Student: What surface does this nanobody cover?

Tutor: A mostly helical face of the phosphocarrier protein NPr from Brenneria roseae, where hydrophobic side chains lie among charged ones.

Student: The target sequence is: MLKEKITVRNKNGLHARPATILAKLSRRYQSKIELVYKDKIIKVKGIVGILSAGISGGSTLEVVCDGDDEQDAMCEIKALFASGFGEE

The starting nanobody is: QVQLVESGGGLVQAGGSLRLSCAASGYTDSIYVMGWFRQAPGKEREGVAAMFSRSGLTLYADSVKGRFTISRDKGKNTVYLQMDSLKPEDTATYYCAAVVVLSSGEVVEHWGQGTQVTVSS

Modelled complex:
Amino acid sequence: MLKEKITVRNKNGLHARPATILAKLSRRYQSKIELVYKDKIIKVKGIVGILSAGISGGSTLEVVCDGDDEQDAMCEIKALFASGFGEE
Amino acid sequence: QVQLVESGGGLVQAGGSLRLSCAASGYTDSIYVMGWFRQAPGKEREGVAAMFSRSGLTLYADSVKGRFTISRDKGKNTVYLQMDSLKPEDTATYYCAAVVVLSSGEVVEHWGQGTQVTVSS
Repeated sequence: MLKEKITVRNKNGLHARPATILAKLSRRYQSKIELVYKDKIIKVKGIVGILSAGISGGSTLEVVCDGDDEQDAMCEIKALFASGFGEE
Repeated sequence: QVQLVESGGGLVQAGGSLRLSCAASGYTDSIYVMGWFRQAPGKEREGVAAMFSRSGLTLYADSVKGRFTISRDKGKNTVYLQMDSLKPEDTATYYCAAVVVLSSGEVVEHWGQGTQVTVSS
């Protein structure tokens, strides 16, 4: 199990487009992938949980990956957040 | 360190095609995303296309969907941007970018020097 803190660089937060991208990336992995935001645990393989969380730009959150492919999952998720989901 | 070298830019007439290449060297096993950004004079830099090395996921800006295709060679060290049906508004400097995740867990972005694409009417 891996846990990493990350910052949401997108000024509009995890709205529909970045939420869809995160869900698509996460579905490529067998690991359980969750976000922890304001003490809420959010499953990211579906977009509904991400959108419902109201994650704002500039927020800090924790990514949790647990499974056989957890290292690659964590690294690609970190890379996705660092890229700002192609939004600036 | 990762180094990125772009090539394939140039002048082309509207409706034409170009293929950009970005060759990566250095610690390439730590690259998790490679992609393309562009910047026209007086405008903000915008993302164009990206490819995730492990999952194979590709992303495109809405303005280029259906016209541009990102791909990679078998070694995963070179990515290509095939640009078809080019329009004058595609005129920009195109930058290759890579996102590296180091063994320490640190995330680092690397950028190429850029290659000019000019689309004339």

Tutor: Numbering runs sequentially along each chain, without an antibody scheme. Every structure and outcome here is a computed prediction rather than a measurement. Each mutant is built on the best design so far and compared with it.

Student: In CDR2, Ser53 and Arg54 make backbone hydrogen bonds to target Glu76, and Arg54 forms a salt bridge with target Asp72. How do S53L and R54N affect the favourability of binding?

Tutor: It is predicted to go down. Asn54 hydrogen-bonds to target Tyr29, but Leu53 hardly reaches Glu76. The Asp72 bridge disappears, as does one between binder Glu109 and target Arg9, which probably outweighs the new bond.

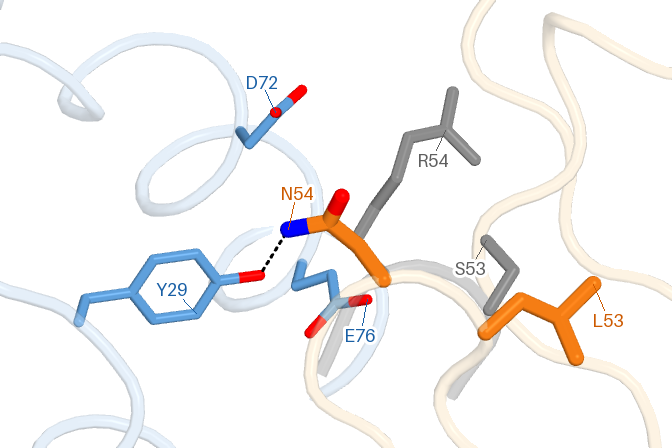
S53L and R54N, with old side chains gray, new ones orange, and target Tyr29, Asp72 and Glu76 blue. In every panel, a dashed line is a polar contact in that particular model; some don't hold up in repeat predictions, and the text doesn't count them.

Student: Binder Phe52 rests against target Leu25, Glu76 and Leu80. What is the net effect of F52N with R54M?

Tutor: A large predicted loss in binding. No reliable pose emerges, so contacts cannot explain it, though losing both a packed ring and a salt bridge is plausibly costly.

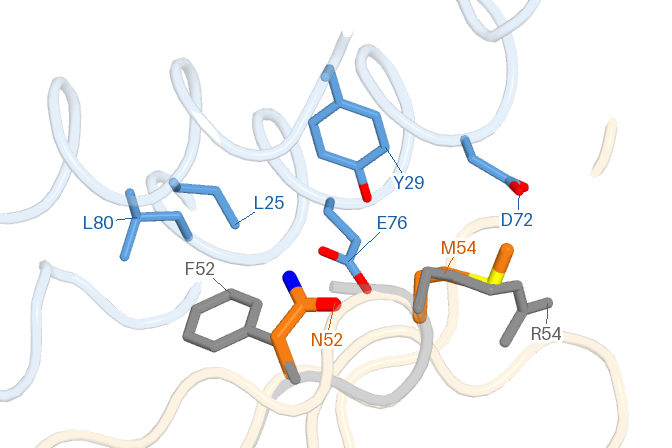
F52N and R54M on the earlier pose, with target Leu25, Asp72, Glu76 and Leu80.

Student: Val101 in CDR3 touches target Cys75. Does V101F make the binder less effective?

Tutor: Yes, far less, by prediction. The binder's placement becomes uncertain; perhaps the ring is too bulky here.

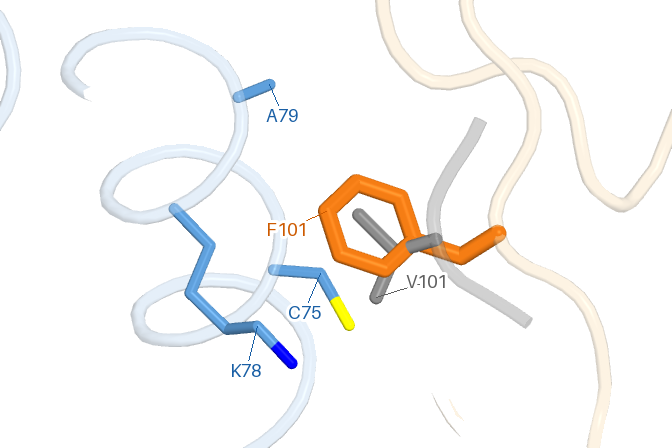
V101F beside target Cys75, Lys78 and Ala79.

Student: Leu59 in CDR2 contacts target Ile21. Is L59I with V101I likely to gain or lose affinity?

Tutor: Likely neither; predicted affinity holds, and the edits are not kept. Both isoleucines retain the old partners, suggesting these sites tolerate modest aliphatic changes.

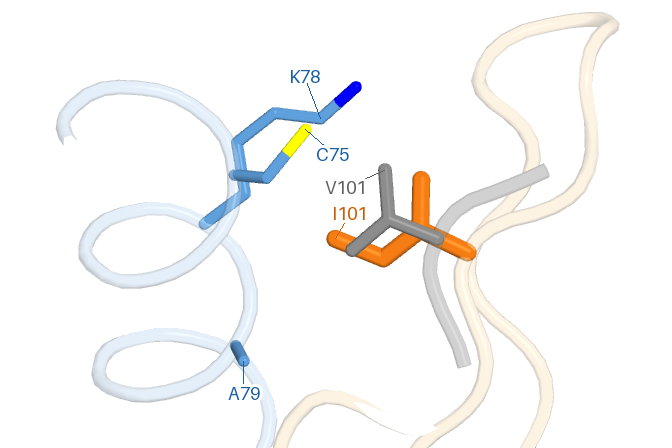
V101I beside target Cys75, Lys78 and Ala79.

Student: Gly105 in CDR3 makes a backbone hydrogen bond to target Lys78. What does G105F do to the favourability of binding?

Tutor: It goes up in the prediction, giving the best design so far. Phe105 keeps that bond and lies against target Leu2, Glu4, Gln71, Met74, Cys75 and Lys78. The ring apparently fills a patch between strand and helix that glycine leaves uncovered.

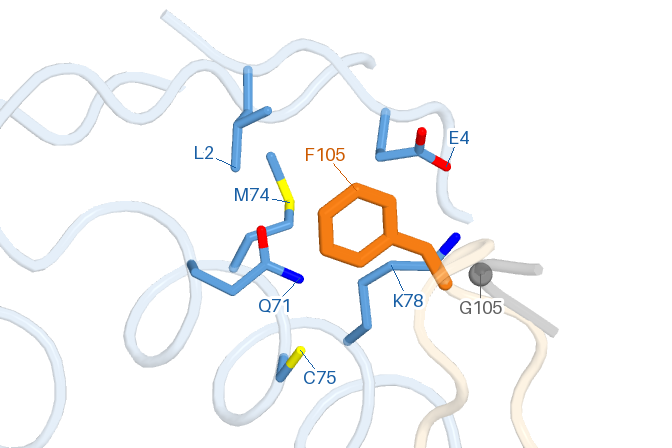
G105F among target Leu2, Glu4, Gln71, Met74, Cys75 and Lys78.

Student: Leu57 in CDR2 touches target Leu25 and Arg28, and Val99 in CDR3 touches target Ala79. What is the net effect of L57F with V99I?

Tutor: A predicted gain in binding, and both carry forward. Phe57 adds target Ile21 and Lys24, while Ile99 adds target Ser83. Either larger side chain could help by burying more surface.

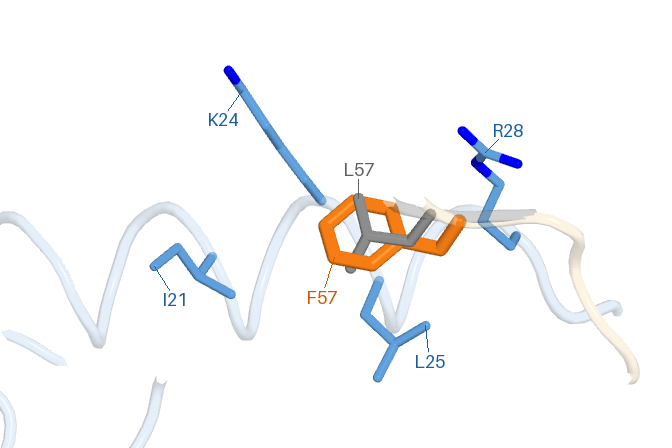
L57F beside target Ile21, Lys24, Leu25 and Arg28.

Student: Ser104 in CDR3 only grazes target Glu4. Does S104H leave the binder less effective?

Tutor: No, it is modelled as about equally effective, so serine stays. Histidine also just brushes Glu4, probably too peripheral to matter.

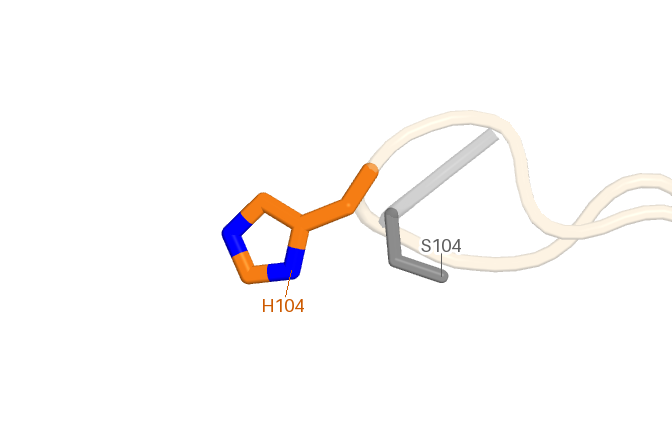
S104H, with no target residue near enough to draw.

Student: Binder Phe105 covers the patch around target Met74, and binder Val107 leans on target Lys78. Should F105M with V107L gain or lose affinity?

Tutor: It is expected to lose affinity. Leu107 keeps Lys78, but Met105 no longer packs against target Leu2, Gln71 or Lys78. A flexible chain may cover this patch less well than a ring.

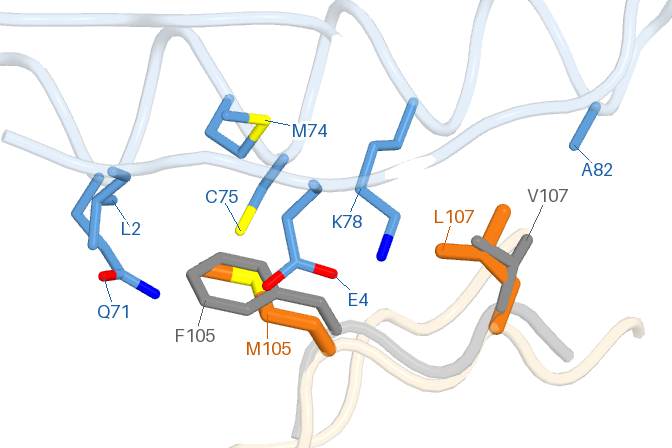
F105M and V107L with target Leu2, Glu4, Met74, Lys78 and Ala82.

Student: Binder Phe52 sits against target Leu25 and Leu80, and binder Ile99 against target Ala79 and Ser83. How does binding favourability respond to F52R with I99V?

Tutor: It falls steeply in the prediction, with no dependable pose to inspect. Since earlier designs tolerate Val99, the likelier cause is a charge placed against those leucines.

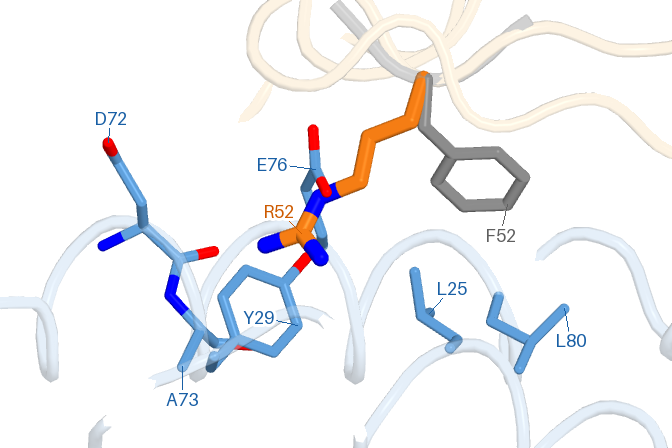
F52R on the earlier pose, with target Leu25, Tyr29, Glu76 and Leu80.

Student: Binder Phe57 lies along the target's Leu25 helix, and binder Phe105 by target Met74. What is the net result of F57D with F105Y?

Tutor: A large computed loss in binding, with no trustworthy pose. Both edits add polarity at largely nonpolar contacts, which could be costly, but their effects cannot be separated.

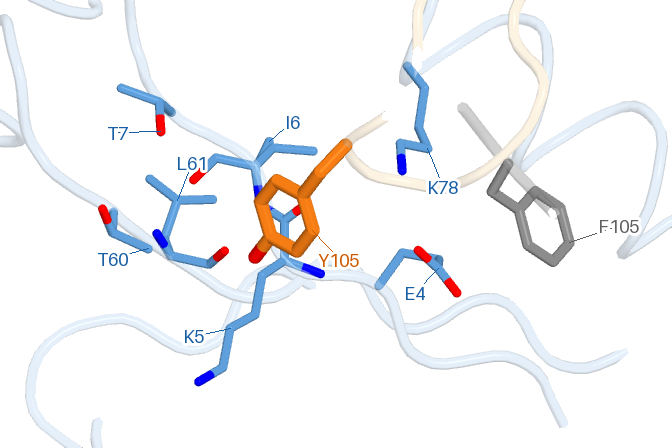
F105Y on the earlier pose, with target Glu4, Lys5, Ile6 and Lys78.

Student: At those same two packing sites, do F57I and F105I make the binder less effective?

Tutor: Yes, it is predicted to be much less effective. Ile57 loses target Ile21 and Arg28, and Ile105 packs only against target Glu4, though its backbone bond survives. Hydrophobicity alone seems insufficient without the rings' reach and shape.

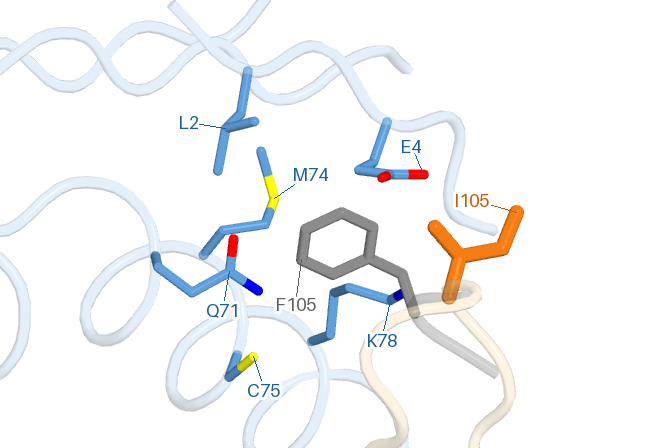
F105I among target Leu2, Glu4, Met74, Cys75 and Lys78.

Student: Ala50 in CDR2 has no lasting target contact, and Glu109 in CDR3 now just skims target Ala82. Is affinity likely to rise or fall with A50L and E109R?

Tutor: It is predicted to rise, making this the best design so far. Leu50 brushes target Ser83 and Gly86, while Arg109 rests on Ala82 but approaches the like charge of target Arg9. These contacts do not readily explain the gain.

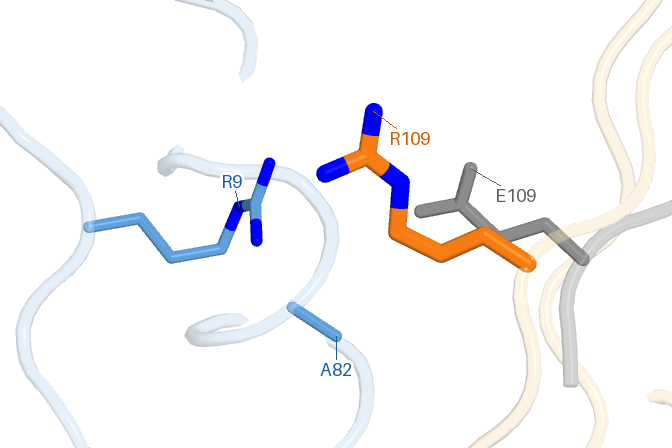
E109R beside target Arg9 and Ala82.

Student: Binder Val101 still touches target Cys75. How does V101Y affect the favourability of binding?

Tutor: Computed favourability drops sharply. Tyr101 hydrogen-bonds to the Cys75 backbone and contacts target Lys78, but CDR2 loses packing against target Leu25, Arg28 and Asp72. As with phenylalanine, a ring here may push the binder out of place.

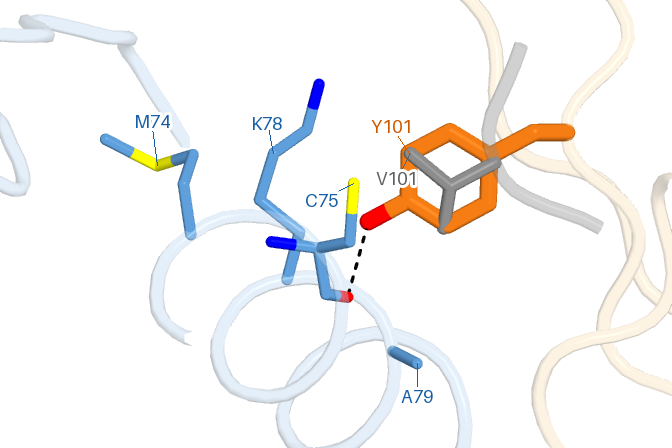
V101Y beside target Met74, Cys75, Lys78 and Ala79.

Student: Binder Phe57 reaches target Ile21 and Arg28, and binder Phe105 reaches target Leu2 and Met74. What is the net effect of F57R with F105L?

Tutor: A large loss in modelled binding. Arg57 forms a salt bridge with target Glu76 but sits beside the positive Arg28, Leu105 moves to target Lys5 and Ile6, and binder Phe52 loses target Leu25. The whole interface appears to shift.

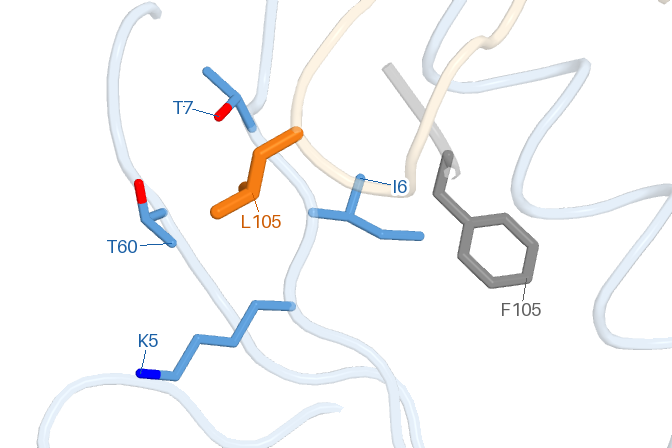
F105L with the old binder overlaid on the new pose, near target Lys5, Ile6, Thr7 and Thr60.

Student: Binder Leu50 lightly touches target Ser83 and Gly86, and binder Arg109 contacts target Ala82. Do L50A and R109K render the binder less effective?

Tutor: Yes, by prediction. Ala50 has no stable contact, and Lys109 hydrogen-bonds to the Ala82 backbone. With the charge preserved, the missing leucine may matter, though this pair cannot establish that.

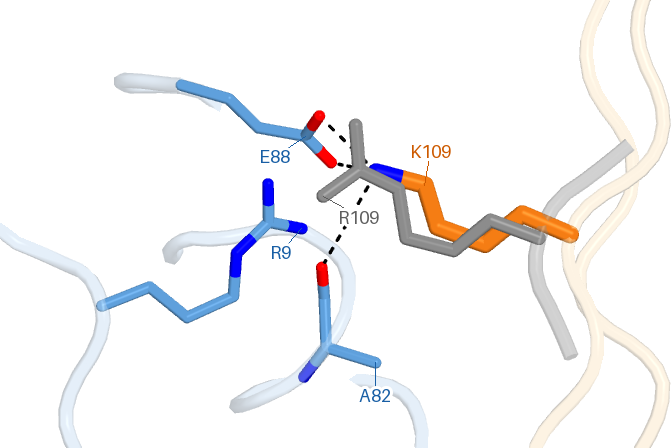
R109K beside target Arg9, Ala82 and Glu88.

Student: Binder Arg109 also sits near target Arg9. Would R109E alone gain or lose affinity?

Tutor: Probably neither; computed affinity holds, and arginine stays. Glu109 forms a salt bridge with Arg9 without evident benefit. Since either charge serves, Leu50 probably accounts for the earlier gain.

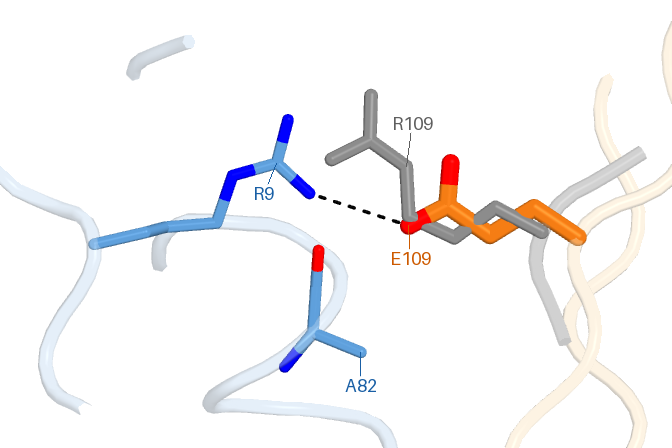
R109E beside target Arg9 and Ala82.

Student: Ser55 in CDR2 hydrogen-bonds to target Glu76 and Arg28, beside binder Phe57 on the target's Leu25 helix. How do S55R and F57I change binding favourability?

Tutor: It is predicted to decline. Arg55 gains a salt bridge with target Asp69 but loses the Glu76 hydrogen bonds, and Ile57 retains only Leu25. Either disrupted bonding or reduced packing could be responsible.

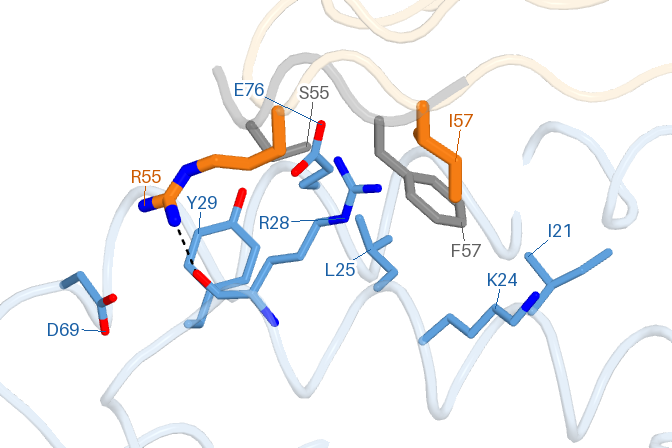
S55R and F57I with target Ile21, Leu25, Arg28, Asp69 and Glu76.

Student: Which design is best overall?

Tutor: The one carrying A50L, L57F, V99I, G105F and E109R, predicted to bind far better than the start, with a confidently modelled interface.

Its sequence is: QVQLVESGGGLVQAGGSLRLSCAASGYTDSIYVMGWFRQAPGKEREGVALMFSRSGFTLYADSVKGRFTISRDKGKNTVYLQMDSLKPEDTATYYCAAIVVLSSFEVVRHWGQGTQVTVSS

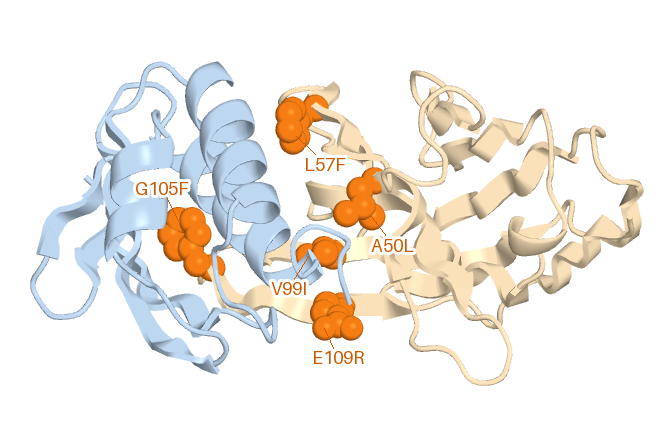
The final complex, with the target pale blue, the binder pale orange, and side chains that differ from the start as orange spheres.

Student: So what does this target want from a binder?

Tutor: The predictions favor three phenylalanines on the binder: Phe52 against target Leu25 and Leu80, Phe57 along the target helix from Ile21 to Arg28, and Phe105 by target Leu2, Met74 and Cys75. Only Phe105 has the support of a single edit. They also favor keeping binder Arg54 and Ser55 bonded to target Asp72 and Glu76.

Elsewhere on the binder, they favor aliphatic residues: leucine at 50, isoleucine at 99, and valine or isoleucine at 101. Positions 104 and 109 look permissive. They argue against rings at 101 and, from paired edits, against polar or charged residues at 52 and 57, or trading the rings at 57 and 105 for aliphatic chains.